Student: The target is a peptidase A2 domain-containing protein from the Microgenomates group.

Target sequence: MTVFLPEVFPYQKLRGDFYPIVSAFVNLRADQPKTKTWALVDSGASISIFRPEIAVQLGIKIERGKPIDLEGVGGSIKGYIHELNLQISHKTIKCSVVFSKNYNVSVNLLGRAGFFESFLITFNEPKKQLTLL

Starting minibinder: QDEDFESDEEFRRYFEEVVEKFFKNDDKEADAYEFFEGLLFDQLAMDFYYFLLRKAGGRPFRATKKELKELLEEFLAEREAQ

Folding the sequences together gives this model.
């Protein structure tokens, strides 16, 4: 039986503060080369949302996904849900990710649906470390 | 800790330092992700990464030191035009 140890991710500095940002590797099909990116692990997000440039790299036509309205501080934007293979550390999961042509925030978000359900996540704020099991 | 860039000029100077250390010669190529790993994690650096992905248009992005410097100037010019 193979047992994976928790992987530790130091927080990344962004705008003078430290955030739980991890490397993420995505593809549509198992045989497709993975597109590499970064995402904030955000328990306040109900669903993951990624930059539209990632959709282009994967060959995704954004508006062919299931429509969803994304609510935020600045108002609502139209997005589209697509299912991706998402690799974090040693584990690959199927995860719903929203793309929107109007999402211009620099950092991607990993939200509760799919992602939080697949990992035991620990935020160690004093050490500025995130662990994923 | 507080290495946020206060201006596009500060980012340009930092970028040029990093790119000289990252590229040993003008013929070496790197993809956008490899180069970004060598930068401080910052909003301008992430914005430049996505600018590079847009220039690649869905194709693998690879560039030499000279090409990256030229793309940085294009990126900064677009920011000033907005």
């Amino acid at each position: 039986m193979t047992v994976f140890l928790p992987e530790v991710f130091p927080y990344q500095k962004l705008r003078g503060d430290f955030y739980p940002i991890v490397s993420a590797f995505v593809n549509l099909r198992a045989d497709q080369p993975k597109t590499k990116t970064w995402a904030l692990v955000d328990s306040g997000a109900s669903i993951s949302i990624f930059r539209p440039e990632i959709a282009v790299q994967l060959g995704i036509k954004i508006e062919r996904g299931k429509p969803i309205d994304l609510e935020g501080v600045g108002g609502s934007i139209k997005g589209y849900i697509h299912e991706l293979n998402l690799q974090i550390s040693h584990k690959t999961i199927k995860c719903s990710v929203v793309f929107s042509k109007n999402y211009n925030v620099s950092v991607n978000l990993l939200g509760r649906a799919g992602f939080f359900e697949s990992f035991l996540i620990t935020f160690n704020e004093p050490k500025k470390q995130l662990t994923l099991l | 800790q507080d290495e946020d860039f206060e201006s596009d000029e500060e980012f340009r100077r930092y970028f040029e330092e990093v790119v000289e250390k990252f590229f040993k010669n003008d013929d070496k190529e790197a993809d956008a992700y490899e180069f970004f790993e060598g930068l401080l994690f910052d909003q301008l650096a992430m914005d430049f990464y996505y600018f590079l992905l847009r220039k690649a248009g869905g194709r693998p992005f690879r560039a030499t030191k000279k090409e990256l410097k030229e793309l940085l100037e294009e990126f900064l010019a677009e920011r000033e035009a907005q």

Tutor: All structures and binding effects here are computed rather than measured, so they may be mistaken.

Student: In the first round, is the binder's Phe41→Trp variant predicted to retain less affinity than the starting baseline?

Tutor: Yes, it is predicted to retain less. Phe41, in a binder loop, packs against target Gln12, Leu14, Ile21 and Trp38. Tryptophan only grazes target Gln12, Lys13 and Leu14. Its larger ring probably fits this mostly hydrophobic patch poorly.

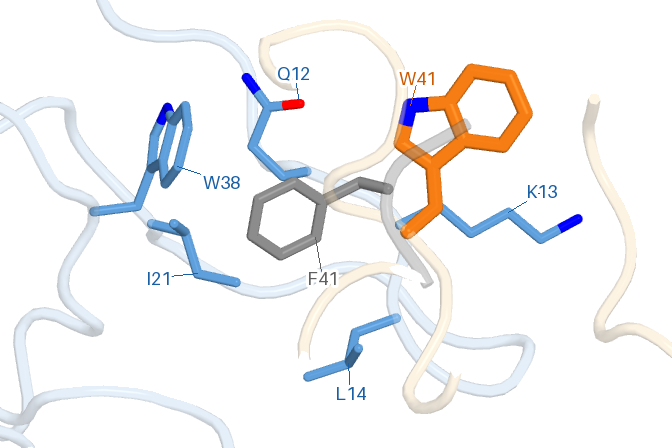
Phe41→Trp near target Gln12, Leu14, Ile21 and Trp38, with the old side chain gray, the new one orange and target residues blue. These views use one predicted model apiece and draw its polar contacts as dashes; the description keeps to bonds found in a majority of the models.

Student: Characterise the effect of Asp47→Tyr.

Tutor: Unfavourable: predicted binding suffers. Asp47, on the binder's third helix, hydrogen-bonds to target Ser106. Tyrosine merely rests against that serine, and the packing apparently cannot replace the polar bond.

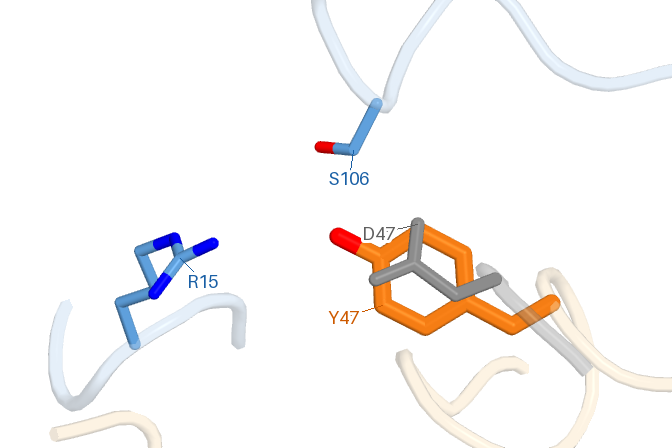
Asp47→Tyr with target Arg15 and Ser106.

Student: What's the binding outcome of Glu37→Asn, Leu40→Pro and Tyr49→Gln together?

Tutor: A predicted reduction. On the binder's second helix, Asn37 gains packing and a backbone hydrogen bond with target Lys36, where glutamate had no steady contact. Gln49, on the third helix, keeps tyrosine's bond to that lysine's backbone but loses its packing on target Trp38, which the loop's new Pro40 only brushes. Binder Tyr50 also loses target Thr37 and Ile54. No single edit can be blamed.

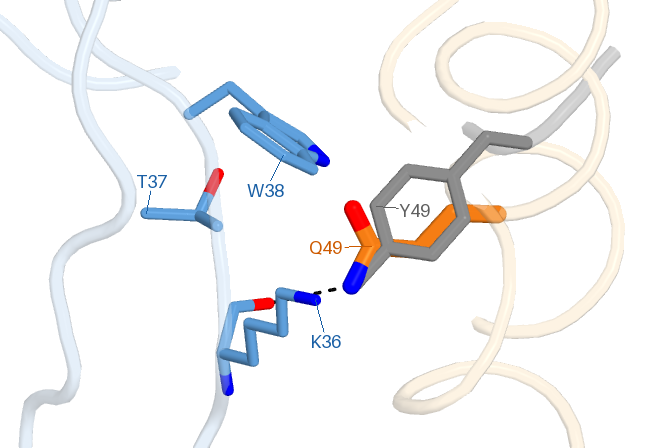
Tyr49→Gln with target Lys36, Thr37 and Trp38.

Student: Is the variant with Val18→Ala, Glu37→Asn and Phe61→Leu an improvement or a regression?

Tutor: Neither; it is predicted to bind about on par, so the baseline stays. Asn37 hydrogen-bonds to target Lys36. Binder position 18, in the first helix, makes no steady contact either way, and the loop's Leu61 just grazes target Gln57. A new hydrogen bond does not guarantee a better design.

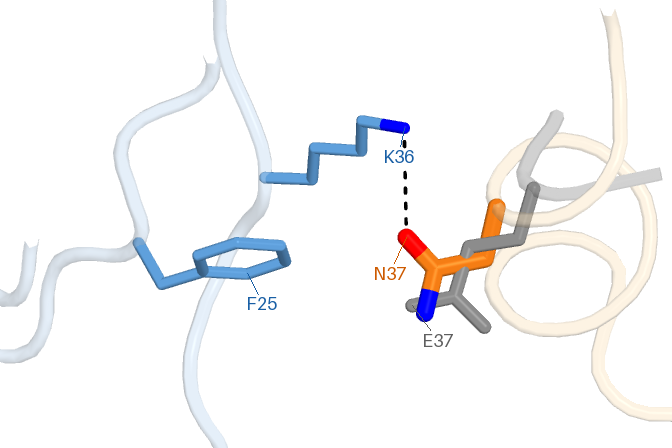
Glu37→Asn with target Phe25 and Lys36, the old binder laid onto the new pose.

Student: Does Asp42→Ile compromise binding?

Tutor: Yes, severely, in the prediction: the binder no longer finds a reliable pose. Asp42 hardly touches target Leu14, so its contacts don't explain this. Aspartates just before a helix often stabilise its start, which isoleucine might fail to do here.

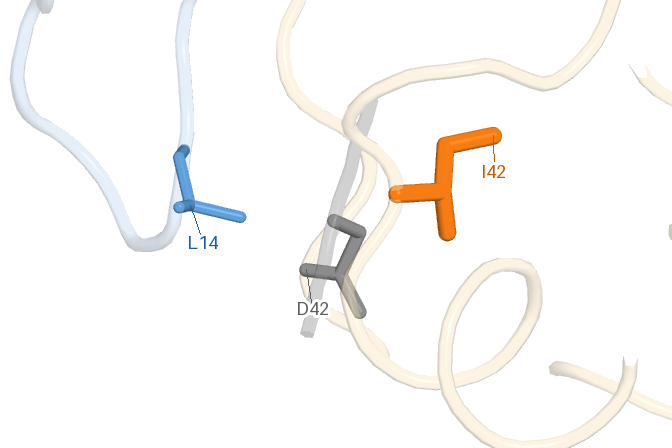
Asp42→Ile with target Leu14.

Student: Does the Gly57→Leu variant retain less affinity than the baseline?

Tutor: Yes, less is expected. Both residues only skim target Val56, so the contacts offer no explanation. This binder loop may need a backbone shape that glycine adopts more easily.

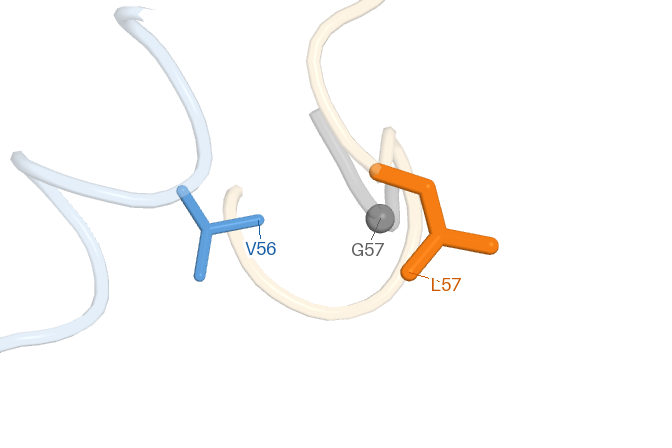
Gly57→Leu with target Val56.

Student: Characterise the combined effect of Tyr33→Phe, Glu37→Asn and Tyr49→Gln.

Tutor: Favourable: predicted binding improves, and all three edits enter the baseline. Tyr33, on the binder's second helix, hydrogen-bonds to target Ser23 and packs on Lys36 and Trp38; phenylalanine gives these up and lies lightly against target Gln57. Asn37 packs on target Lys36 and forms a backbone hydrogen bond with it, while Gln49 keeps the bond to that lysine's backbone. Binder Tyr50 trades target Thr37 and Ile54 for Ser106.

The same Asn37 and Gln49 fare worse alongside Pro40 and Tyr33. That suggests Phe33 helps, Pro40 hurts, or both.

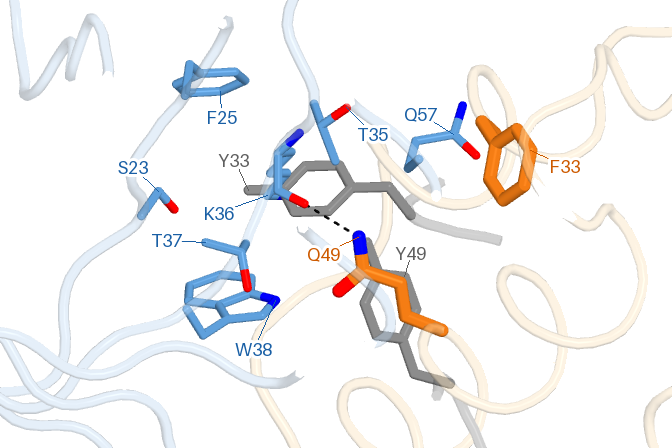
Tyr49→Gln and Tyr33→Phe with target Ser23, Lys36, Trp38 and Gln57.

Student: What's the binding outcome of Leu53→Asn?

Tutor: A large predicted reduction, with no dependable pose. Leu53, on the binder's third helix, packs against Glu53 and Gln57 of a target helix. Asparagine may bring a polar amide into that close contact without suitable hydrogen-bond partners.

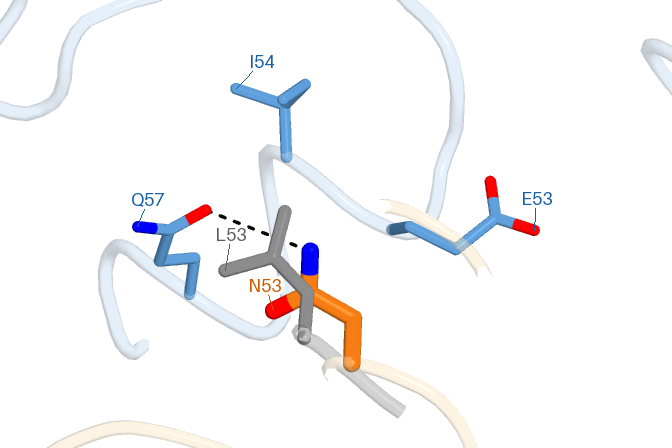
Leu53→Asn with target Glu53, Ile54 and Gln57.

Student: Are Tyr50→Phe and Leu53→Phe together an improvement or a regression?

Tutor: A large regression in predicted binding. Binder Tyr50 hydrogen-bonds to target Asn108 and the backbone of Ser106. Phenylalanine still packs on target Arg51 and Glu53 and adds Ile54, but it has no hydroxyl and makes neither bond. Phe53 keeps leucine's contacts and adds target Thr35, while binder Phe41 loses target Leu14. The lost bonds, the added bulk or both could be responsible.

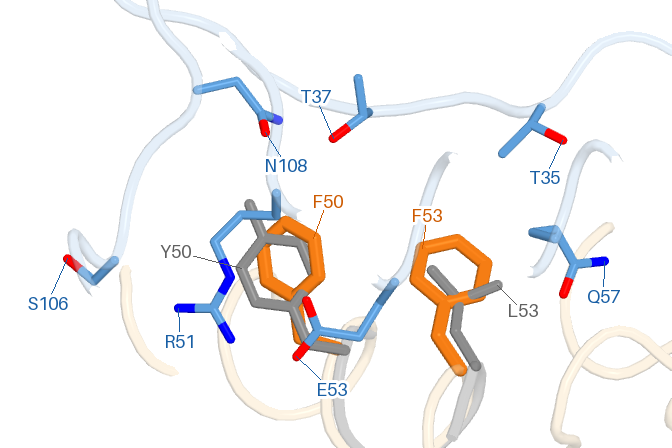
Tyr50→Phe and Leu53→Phe with target Thr35, Arg51, Glu53, Gln57, Ser106 and Asn108.

Student: Do Phe41→Tyr, Gln49→Ile and Gly58→Glu compromise binding?

Tutor: Yes, greatly, according to the prediction, which leaves the pose uncertain. Tyrosine adds a hydroxyl to the ring that packs on target Leu14, Ile21 and Trp38. Isoleucine lacks the amide of Gln49, which bonds to the backbone of target Lys36. Glutamate adds bulk and charge where a loop glycine grazes target Val56 and Gln57. Any of these could contribute.

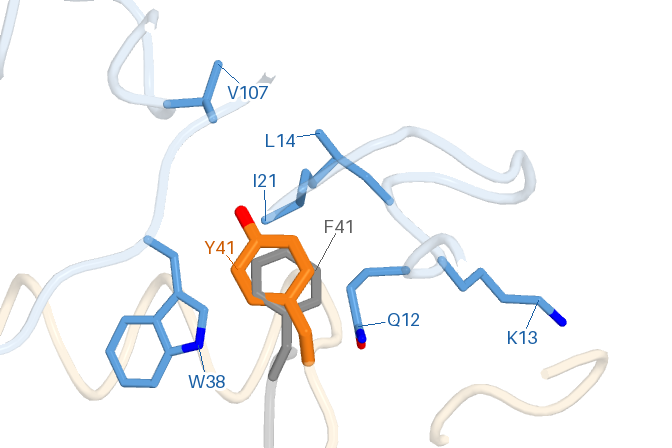
Phe41→Tyr with target Gln12, Leu14, Ile21 and Trp38.

Student: Does the Leu53→Gly variant retain less affinity than the baseline?

Tutor: No, it is predicted to hold more, and it becomes the baseline. Glycine gives up leucine's packing and only skims target Glu53 and Val56. Elsewhere, binder Phe33 settles on target Gln57, and Asn37 swaps its packing on target Lys36 for Phe25 and bonds to the backbone of Lys34, although Phe41 loses target Leu14. Removing the side chain probably lets neighbouring residues seat better, a space that neither asparagine nor phenylalanine would free.

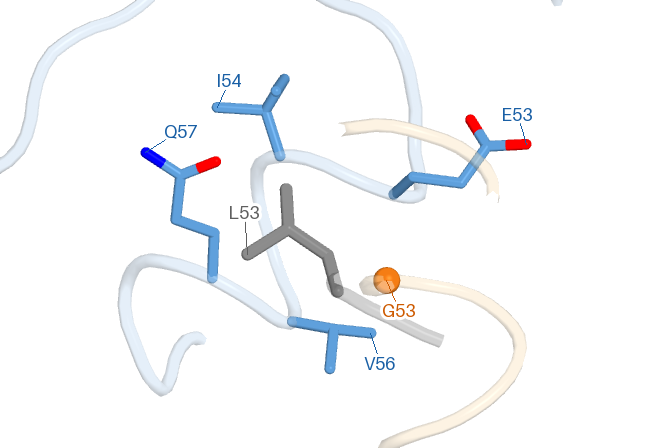
Leu53→Gly with target Glu53, Ile54, Val56 and Gln57.

Student: Characterise the effect of Glu34→Lys with Phe41→Met.

Tutor: Strongly unfavourable: predicted binding suffers and no convincing pose emerges. Glu34, on the binder's second helix, lightly touches target Pro33 and Thr35, so lysine puts positive charge near target Lys34 and Lys36. Methionine replaces the flat ring packed on target Gln12, Ile21 and Trp38 with a flexible chain. Repulsion and poorer packing are both plausible.

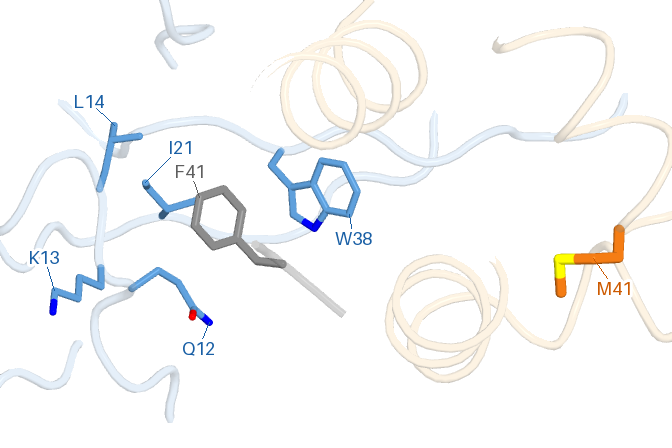
Phe41→Met with target Gln12, Ile21 and Trp38, the variant laid onto the earlier design's pose.

Student: What's the binding outcome of Gln49→Trp with Tyr50→Ile?

Tutor: A steep predicted reduction, again without a trustworthy pose. In this baseline, Gln49 hydrogen-bonds to target Thr37, Gln57 and the Lys36 backbone, a network that bulky tryptophan is unlikely to reproduce. Tyr50 packs on target Arg51, Glu53 and Ile54 and bonds to the Ser106 backbone; isoleucine has neither its ring nor its hydroxyl. Their separate costs are unknown.

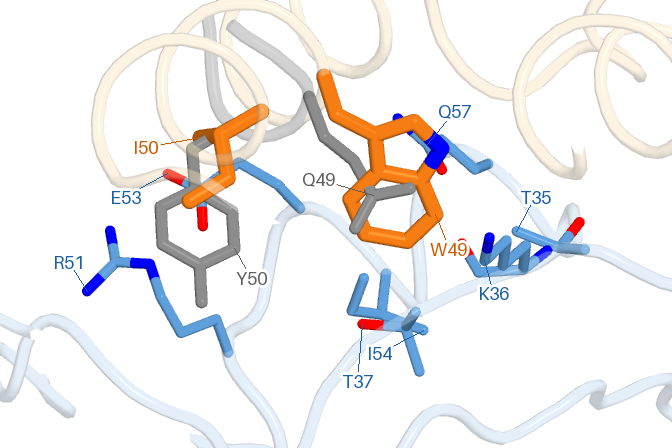
Gln49→Trp and Tyr50→Ile with target Lys36, Thr37, Arg51, Glu53, Ile54 and Gln57.

Student: Is Glu3→Asn with Phe15→Ala an improvement or a regression?

Tutor: A predicted improvement, and both edits are carried forward. Neither position, in the binder's opening loop and first helix, contacts the target steadily before or after. Yet binder Phe33 gains packing on target Val56, while binder Arg59 packs on target Leu58 and moves its hydrogen bond from the target's Gln57 backbone to that of Pro33. The effect seems indirect, perhaps through the packing of the binder's own helices, and neither edit can be singled out.

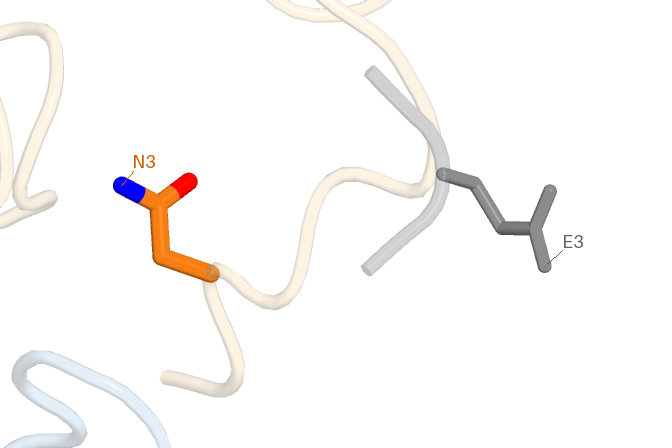
Glu3→Asn, with the old binder laid onto the new pose and no target residue close enough to draw.

Student: Do Glu34→Gln and Phe36→Met compromise binding?

Tutor: Yes, they are predicted to. Gln34 gains a hydrogen bond to the backbone of target Lys34, and Met36, on the same helix, packs on target Trp38 as phenylalanine does. However, binder Phe33 loses target Val56, and Arg59 loses its bond to target Pro33 and its packing on Gln57. Those losses may outweigh the new bond.

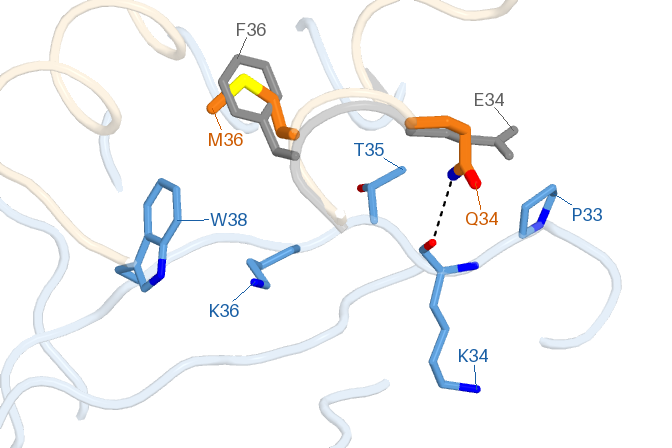
Glu34→Gln and Phe36→Met with target Pro33, Lys34, Thr35 and Trp38.

Student: Does the variant with Leu40→Pro, Gln43→Glu and Gly57→Tyr retain less affinity?

Tutor: Yes, far less, as modelled. Glu43, early in the third helix, keeps glutamine's packing on target Leu14 and its bond to the Arg15 backbone, and adds packing on that arginine. Pro40 grazes target Trp38 just as leucine does, while Tyr57 loses glycine's slight touch on target Val56. Binder Phe33 also loses target Val56, and Asn37 loses target Phe25 and Thr35. The loop edits may distort the binder, but this round cannot apportion blame.

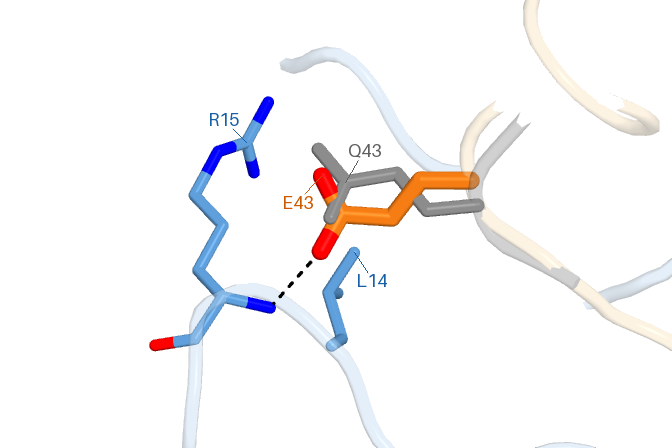
Gln43→Glu with target Leu14 and Arg15.

Student: Characterise the effect of Leu40→Pro with Ala56→Met.

Tutor: Very unfavourable: predicted binding falls sharply. Pro40 again only brushes target Trp38, and the loop's Met56 loses alanine's faint contact with target Val56. Binder Phe41 regains target Leu14, but Phe33 loses target Val56, and Asn37 loses target Phe25 and the Lys34 backbone. Every variant with Pro40 fares worse, so proline may constrain this loop badly, though it never appears alone.

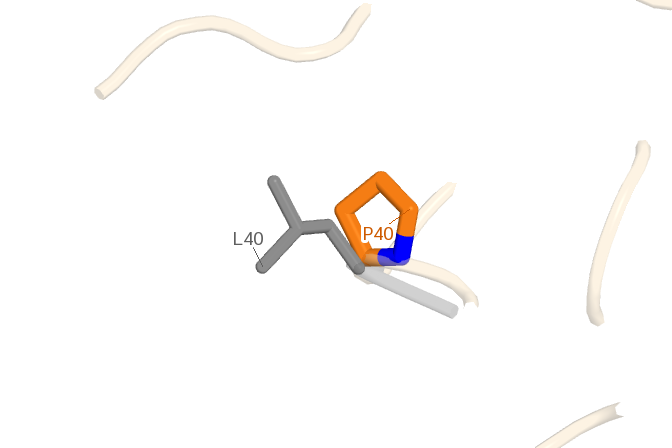
Leu40→Pro, with no target residue close enough to draw.

Student: What's the binding outcome of Glu34→Arg?

Tutor: A predicted reduction. Arginine packs on target Pro33, which glutamate barely reaches, but binder Phe33 loses target Val56, Gln49 loses its packing on target Gln57, and Arg59 loses its bond to target Pro33. Variants with lysine or glutamine here also fare worse, albeit with other edits, so a negative charge may suit the nearby target lysines.

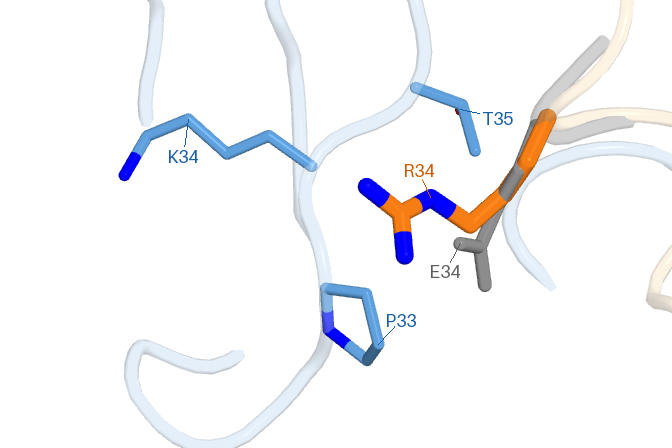
Glu34→Arg with target Pro33, Lys34 and Thr35.

Student: Which design is best overall?

Tutor: The one carrying Glu3→Asn, Phe15→Ala, Tyr33→Phe, Glu37→Asn, Tyr49→Gln and Leu53→Gly. It is predicted to bind far better than the start, with a confidently modelled interface.

Final sequence: QDNDFESDEEFRRYAEEVVEKFFKNDDKEADAFEFFNGLLFDQLAMDFQYFLGRKAGGRPFRATKKELKELLEEFLAEREAQ

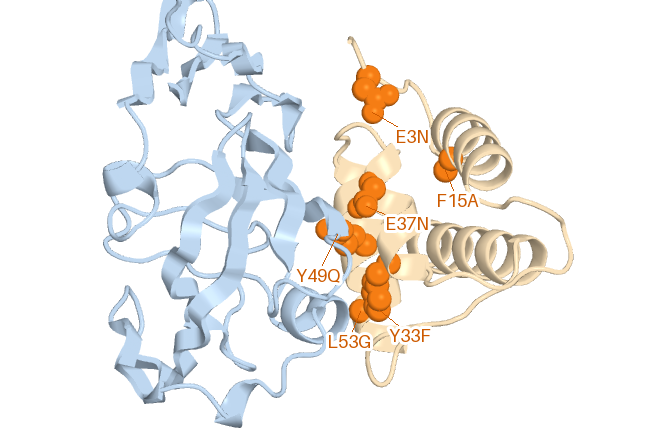
The final complex, with the target pale blue, the binder pale orange and side chains that differ from the start as orange spheres.

Student: What does this target want from a binder?

Tutor: The predictions favour phenylalanine at binder positions 36 and 41 against target Trp38, with Phe41 also covering target Gln12 and Ile21. They favour amides at 37 and 49, bonding to the backbone of the target strand at Lys36, and tyrosine at 50, with its ring on target Arg51, Glu53 and Ile54 and a hydrogen bond to the Ser106 backbone. Along the target helix, binder Phe33 covers Val56 and Gln57, Arg59 packs on Leu58, and Arg54 forms a salt bridge with Glu53. Binder position 53 does best with no side chain.

They also favour keeping binder Glu34, Asp42 and Gly57, despite their slight contacts, and Asp47 over tyrosine. Avoid tryptophan at 41, asparagine at 53 and positive charge at 34, and be wary of proline at 40 or bulk at 56 to 58, which often comes with other edits. Judge each edit by the whole interface, since a contact gained in one place often accompanies losses elsewhere.